# Nanobody mutations against a bacterial ArsR family regulator

The target is an ArsR family regulatory protein from Bacilli.

Target sequence: MDYLRVSKMMKAIAEPNRLQIVDKISTGEKCACDILDDFNFTQPTLSHHMKVLIDAGIVSARKEGKWHYYSLLSENIAEFQKLTNQIFKLQ

Starting nanobody, numbered sequentially along the chain: QVQLVESGGGMVQPGGSLRLSCAASGFTSDDYFLSWVRRAPGKGPEWVSTIFWGNDITNYADSVKGRFTISRDNAKNTLYLQMNSLKPEDTALYYCAAFDLDDGHDHWGQGTQVTVSS

This is the structural model for those sequences.
């Protein structure tokens, strides 16, 4: 059990805006332009949230033209779900 | 000043392997993420892979996943792209790029040519 990894990921999503960002991009890669529209964020505010999510291994980024595109790292999310199920034993 | 210099390109037969290198210098923070981007003849840029400087988290385009591996050596400030099971479709000029999450100060290398043909 890697408690440090799980804790870092939990800490990254323990903020309502970051949790909503994760929910929005869970359906597929999104342009920063689409995310900015939904949250009425400034670009520096979005970049801050994404840095936190990227540092935790939840989000990946690429740049195309002037826009960043963000996606969930699905393998890391699946491992997180597995580890949290092991911690929150429902029996 | 950020500088990126690619090397390791060449000609290889389908099914072969190459390892690209990108010598990186001048980074003053770990806010940059590093990518390989390729440009096939007559086409626009195509993202290949990303590695994040601070935690070595990696991601890949679907077209290369399972065949290409991005990595870096912190002691040498060098980014790598190991390319296995190469296909003619992988023929392109491969660029190393550094991107900042906050602004548009992108840094690009000059590119290294990869040619996959019989």
């Amino acid at each position: 059990m890697d408690y440090l990894r799980v804790s870092k990921m939990m800490k990254a999503i323990a903020e309502p805006n970051r949790l909503q960002i994760v929910d929005k991009i869970s359906t597929g890669e999104k342009c920063a332009c689409d995310i900015l529209d939904d949250f009425n964020f400034t670009q520096p505010t979005l970049s801050h949230h994404m840095k936190v999510l990227i540092d935790a291994g939840i989000v990946s980024a690429r740049k195309e033209g002037k826009w960043h595109y963000y996606s969930l790292l699905s393998e890391n999310i699946a491992e997180f779900q597995k580890l949290t199920n092991q911690i929150f034993k429902l029996q | 000043q950020v500088q990126l210099v690619e090397s390791g390109g060449g000609m290889v037969q389908p099914g072969g392997s190459l390892r690209l290198s990108c010598a990186a210098s001048g980074f003053t923070s770990d806010d940059y993420f590093l990518s390989w981007v390729r440009r096939a003849p007559g086409k626009g840029p195509e993202w290949v892979s990303t590695i994040f400087w601070g935690n070595d988290i990696t991601n890949y385009a679907d077209s290369v996943k399972g065949r290409f591996t991005i990595s870096r050596d912190n002691a040498k400030n060098t980014l790598y792209l190991q390319m296995n099971s190469l296909k003619p479709e992988d023929t392109a000029l491969y660029y190393c790029a550094a991107f900042d999450l906050d602004d548009g100060h992108d840094h690009w290398g000059q590119g290294t040519q990869v040619t996959v043909s019989s």

All structures and binding effects here are computational predictions, not experimental measurements.

## CDR2 and CDR3 along the target's helix and strands

The first mutant puts F52Y into the starting nanobody, the initial reference, and predicted binding is sharply reduced. In the reference, F52 of CDR2 rests against target I54, S60 and A61. Tyrosine adds only a hydroxyl, which may be hard to accommodate in this arrangement, but the mutant cannot be placed reliably.

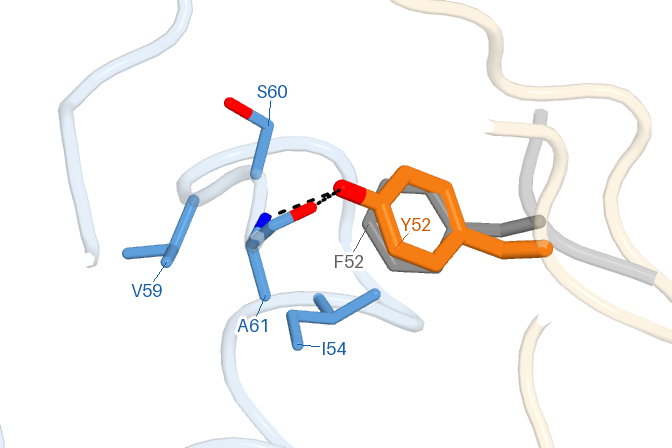
F52Y near target I54, S60 and A61, with the old side chain gray, the new one orange and target residues blue. Dashes in these pictures mark polar contacts in a single prediction; a bond that most other predictions lack is treated as absent in the text.

With F52Y and L101I together, the modelled interaction gets much weaker. L101 of CDR3 originally lies against target K51 and I54, its backbone hydrogen-bonding to target S47. The mutant's binding mode is uncertain, and isoleucine does not rescue the tyrosine here.

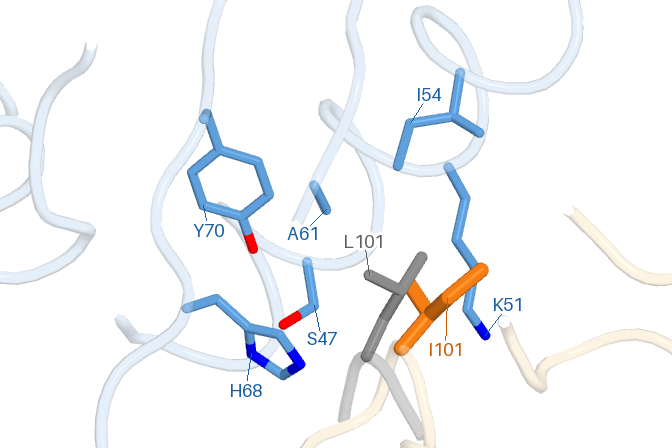
L101I among target S47, K51, I54, H68 and Y70.

Pairing F52R with G104D is predicted to be strongly deleterious. Arginine brings charge to a largely nonpolar contact, while aspartate replaces a glycine that grazes target K63. No dependable complex emerges, and the two effects cannot be separated.

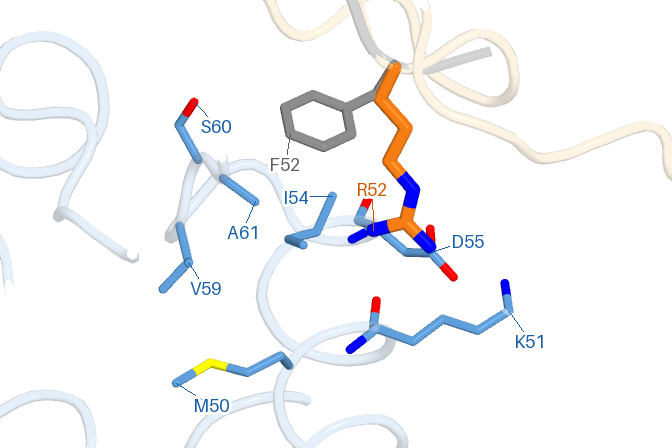
F52R laid onto the reference pose, near target I54, D55, S60 and A61.

The next mutant combines W53L and D100I, and predicted binding is improved. Binder position 53 has no consistent target contact before or after. The backbone hydrogen bond from D100 to target H68 gives way to a glancing contact from I100, and binder I57 leaves target G57, so the contacts do not explain the gain. Both mutations enter the reference.

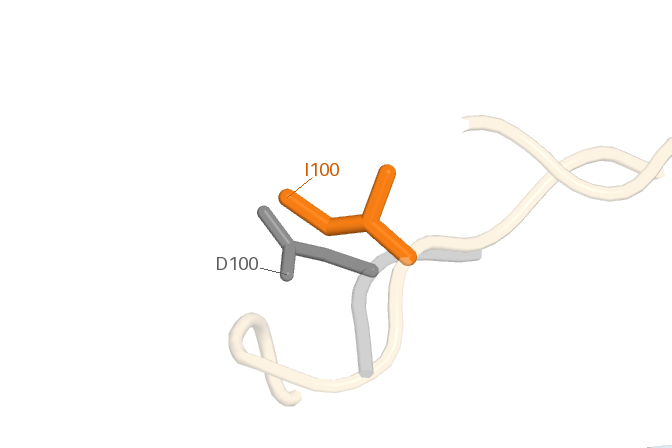
D100I, with no target residue close enough to be drawn.

## CDR1 and CDR2 around target K51 and I54

F52I with N55W greatly reduces predicted binding. In the new reference, binder F52 leans on target I54, and binder N55 hydrogen-bonds to the backbone of target I54 and D55. The mutant has no trustworthy placement; losing either the flat ring or the compact amide could be responsible.

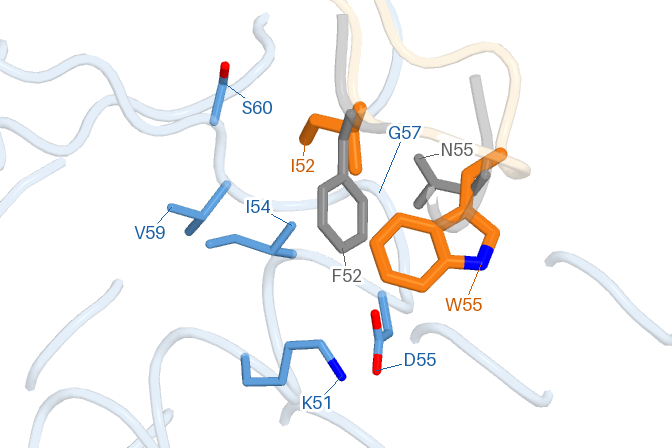
N55W and F52I overlaid on the reference pose, beside target I54, D55 and G57.

In CDR1, D31E plus F33I makes the modelled interaction much weaker. D31 forms a salt bridge with target K51, and F33 covers target I54 and A61. Glutamate keeps the charge but lengthens its reach, while isoleucine offers less surface than the ring. Either might spoil the fit, though the new contacts are unresolved.

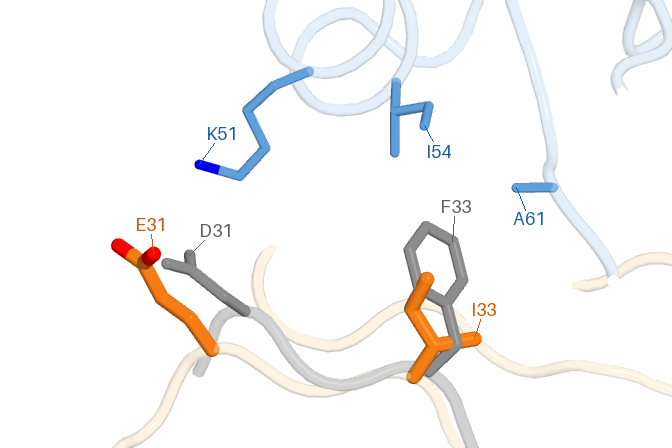
F33I and D31E laid onto the reference pose, with target K51, I54 and A61.

N55Y alone is predicted to be highly deleterious. The binder's asparagine suits close hydrogen bonding to the backbone of target I54 and D55. A bulky phenol probably cannot reproduce that geometry, and the model finds no convincing alternative.

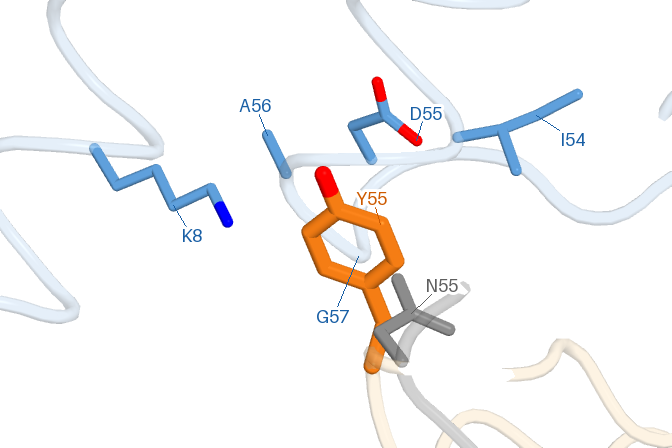
N55Y superimposed on the reference pose, near target K8, I54, D55 and G57.

## Contacts with the target's strands

When CDR3 carries L101F, predicted binding falls steeply. L101 now sits against target H68 and Y70. The larger, rigid ring may not fit that space, although the mutant's position is too uncertain to show a clash.

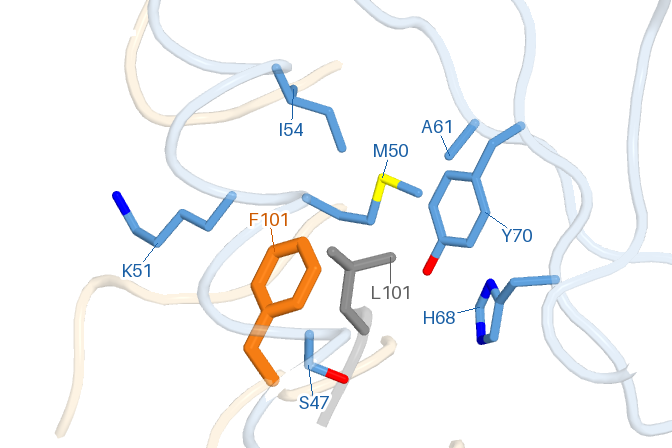
L101F among target M50, I54, H68 and Y70.

The CDR2 mutation N59M also leaves the modelled interaction far weaker. N59 lies against target S60 and L73, one polar and one aliphatic. Methionine yields no reliable complex, suggesting that a short polar side chain suits this mixed surface better than a long hydrophobic one.

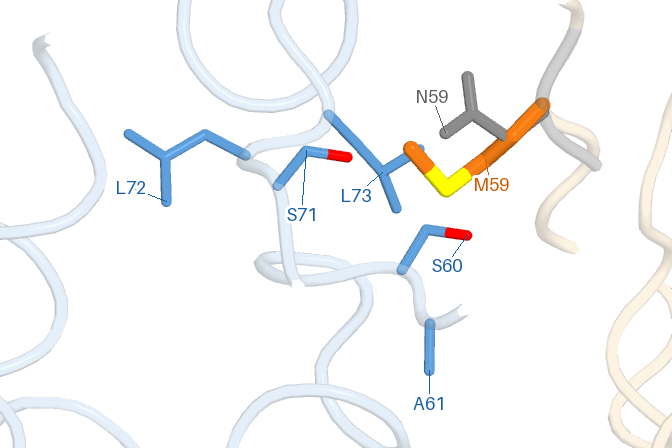
N59M laid onto the reference pose, near target S60, S71 and L73.

Together, F99W and D106E are predicted to be strongly deleterious. Binder F99 contacts target R62, K63 and H68, while binder D106 forms a salt bridge with that same K63. Enlarging both side chains could crowd the lysine, but there is no credible mutant structure to confirm this.

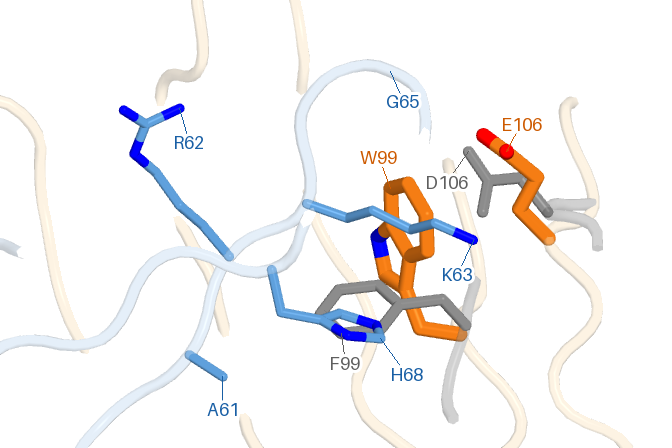
F99W and D106E overlaid on the reference pose, with target R62, K63 and H68.

## The helix face at target K51 and I54

With F52K, predicted binding is severely reduced. The ring that meets target I54 becomes a flexible cation, and the nanobody finds no settled orientation. Lost packing and repulsion from nearby target K51 are both plausible causes.

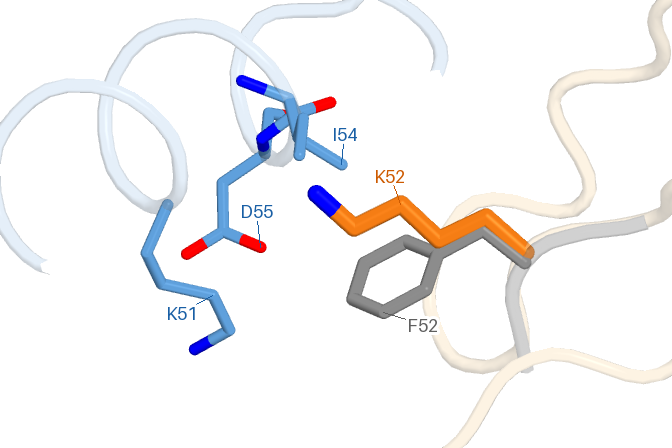
F52K placed on the reference pose, beside target K51, I54 and D55.

The modelled interaction gets much weaker with D31Q and F52S. Glutamine cannot preserve the salt bridge to target K51, and serine is probably too small to cover target I54. The bound arrangement is unclear, as is each mutation's share of the loss.

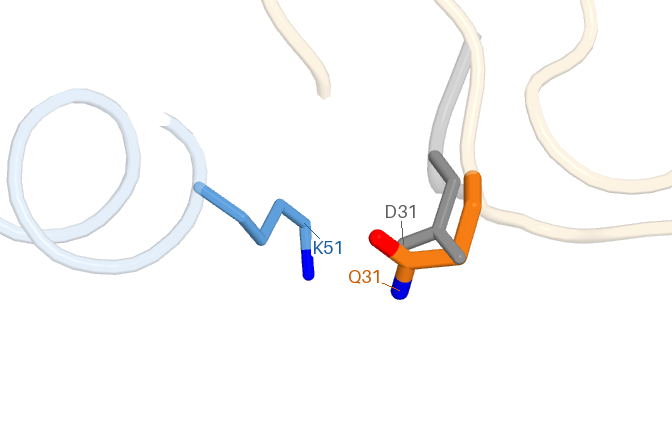
D31Q laid onto the reference pose, next to target K51.

## Packing between helix and strands

F99W combined with D102V leaves predicted binding essentially unchanged. W99 retains target R62, K63 and H68 and adds A61, while binder position 102 only brushes target S47 either way. Binder F52 also gains target D55, and binder L101 gains target M50, without net benefit. Tryptophan can therefore be tolerated, which casts suspicion on D106E in the earlier pair. The reference stays as it is.

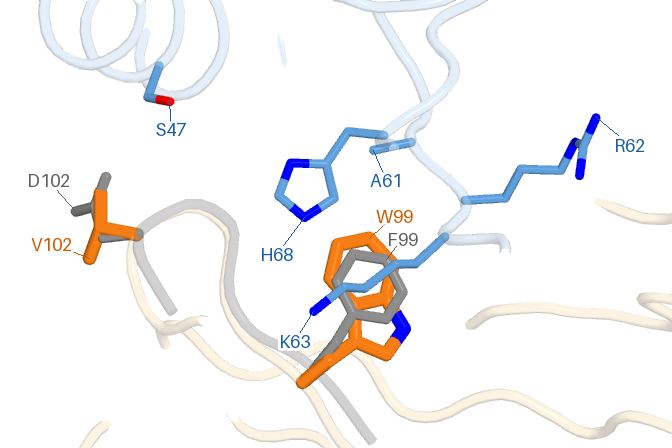
F99W and D102V with target S47, A61, R62, K63 and H68.

F52Y and L101I are paired again, now alongside L53 and I100, and the modelled interaction gets stronger. Y52 keeps the contact with target I54 and adds packing and a hydrogen bond to target D55. Where L101 meets only target H68 and Y70, I101 also reaches S47, M50, K51 and I54, bridging helix and strand.

Both mutations are carried forward, with neither credited alone. The same pair is predicted to be strongly deleterious in the starting nanobody, so W53L, D100I or both presumably alter how the loops sit.

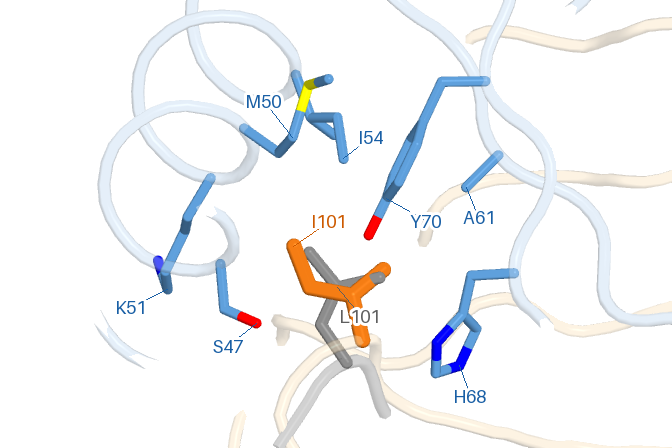
L101I surrounded by target S47, M50, K51, I54, H68 and Y70.

Against this reference, F99D is predicted to be deleterious. F99 spans target A61, R62, K63 and H68, whereas aspartate keeps only the K63 contact and a hydrogen bond to H68. Despite the basic neighbours, broad aromatic packing appears more useful here than negative charge.

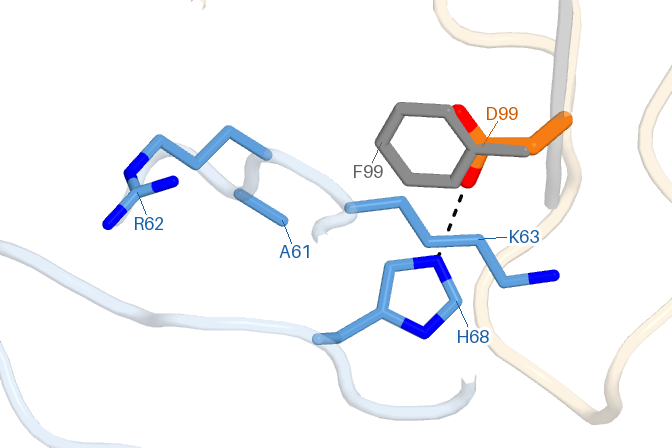
F99D beside target A61, R62, K63 and H68.

F33W reduces predicted binding by a large margin. Tryptophan retains target I54 and A61 and adds S60, to which binder N59 also gains a hydrogen bond. These contacts do not account for the loss, though the larger ring may strain the fit.

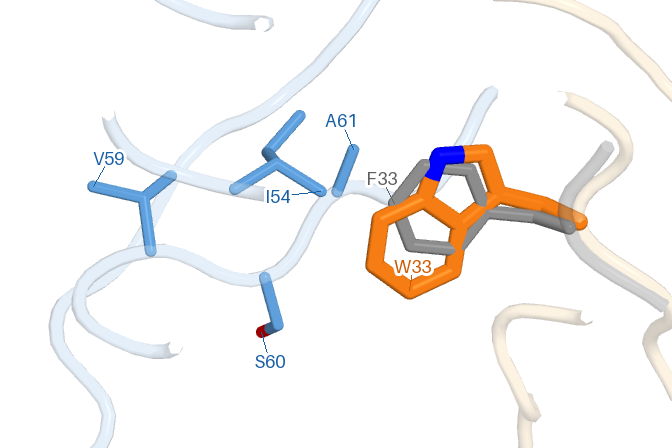
F33W near target I54, V59, S60 and A61.

## The edges at target K63 and L73

Introducing G104D alone improves predicted binding, and this mutant becomes the reference. Glycine and aspartate both hydrogen-bond to target K63 through their backbone. The gain may come from a less flexible CDR3, or from longer-range attraction to target K63 and K66.

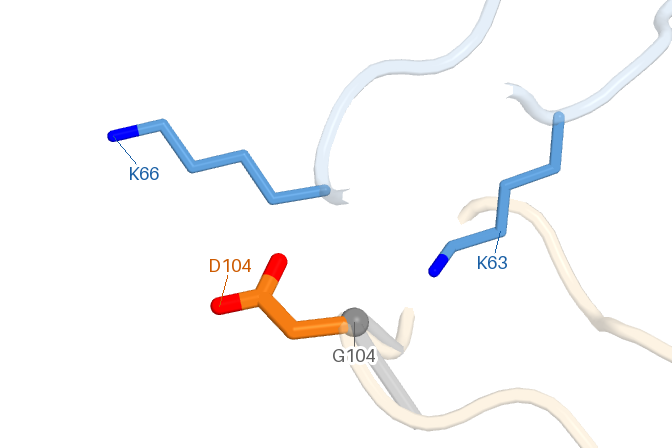
G104D near target K63 and K66.

T58S with D104S is predicted to be roughly neutral, and neither mutation is kept. Binder position 58 still only skims target L73, and S104 preserves the backbone hydrogen bond to target K63. This suggests that replacing glycine may matter more than adding charge.

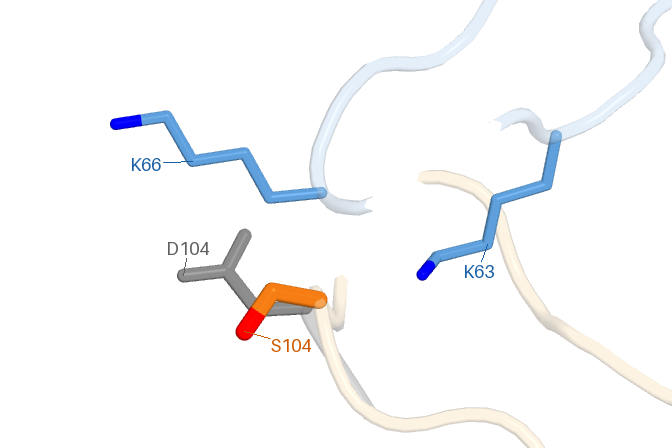
D104S near target K63 and K66.

With I57N and D106E, the modelled interaction gets far weaker. Binder position 57 loses its hydrophobic contact with target L73, and E106 hydrogen-bonds to target T45 instead of forming the K63 salt bridge. Binder N59 also parts from target S60. The changed partners suggest a shifted binding mode, which cannot be assigned to either mutation alone.

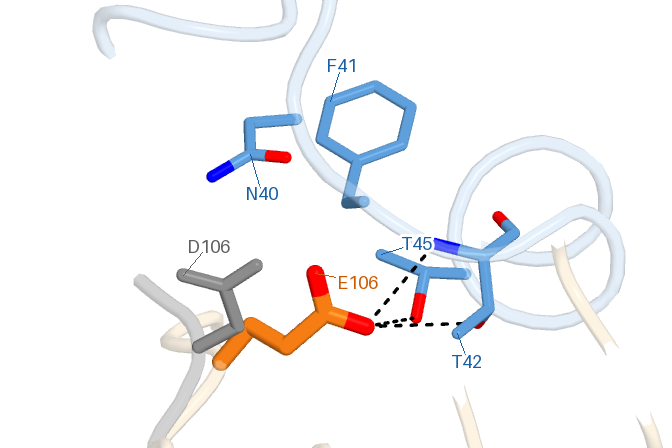
D106E with the reference binder laid onto the new pose, near target N40, F41, T42 and T45.

## The whole interface

The best design carries F52Y, W53L, D100I, L101I and G104D. Its predicted binding is greatly improved over the start, and its interface is modelled with confidence.

Final sequence: QVQLVESGGGMVQPGGSLRLSCAASGFTSDDYFLSWVRRAPGKGPEWVSTIYLGNDITNYADSVKGRFTISRDNAKNTLYLQMNSLKPEDTALYYCAAFIIDDDHDHWGQGTQVTVSS

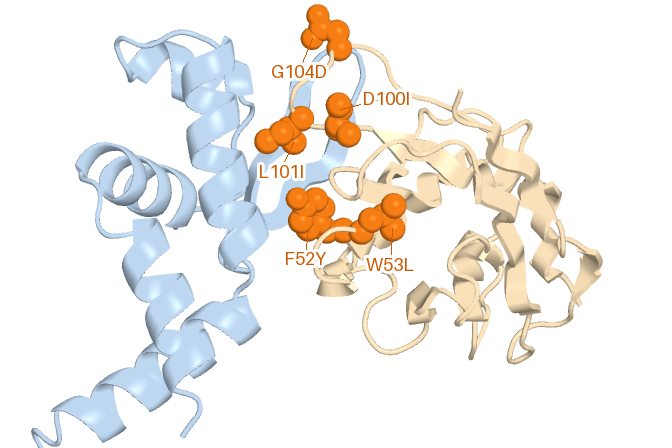
The final complex, with the target pale blue, the binder pale orange and side chains that differ from the start as orange spheres.

The predictions favor a hydrophobic centre around target I54, formed by binder F33, Y52 and I101. The tyrosine also hydrogen-bonds to target D55, and the isoleucine reaches target H68 and Y70, but this pair is favored only in the background containing L53 and I100. Binder position 99 is best kept aromatic, lying across target A61, R62, K63 and H68.

Around that centre, the models favor short acidic side chains at binder 31 and 106 for target K51 and K63, asparagines at binder 55 and 59, and aspartate or perhaps serine at binder 104. Binder W47 and I57 supply packing against target R62 and L73, respectively.

The predictions argue against positive charge at binder 52, aspartate at 99, and bulkier residues at 33, 55, 59 or 101. Lengthening binder D106 is also suspect, although it is never tested alone. Extra contacts are not enough: the modelled target prefers side chains whose size and shape suit the surrounding loops.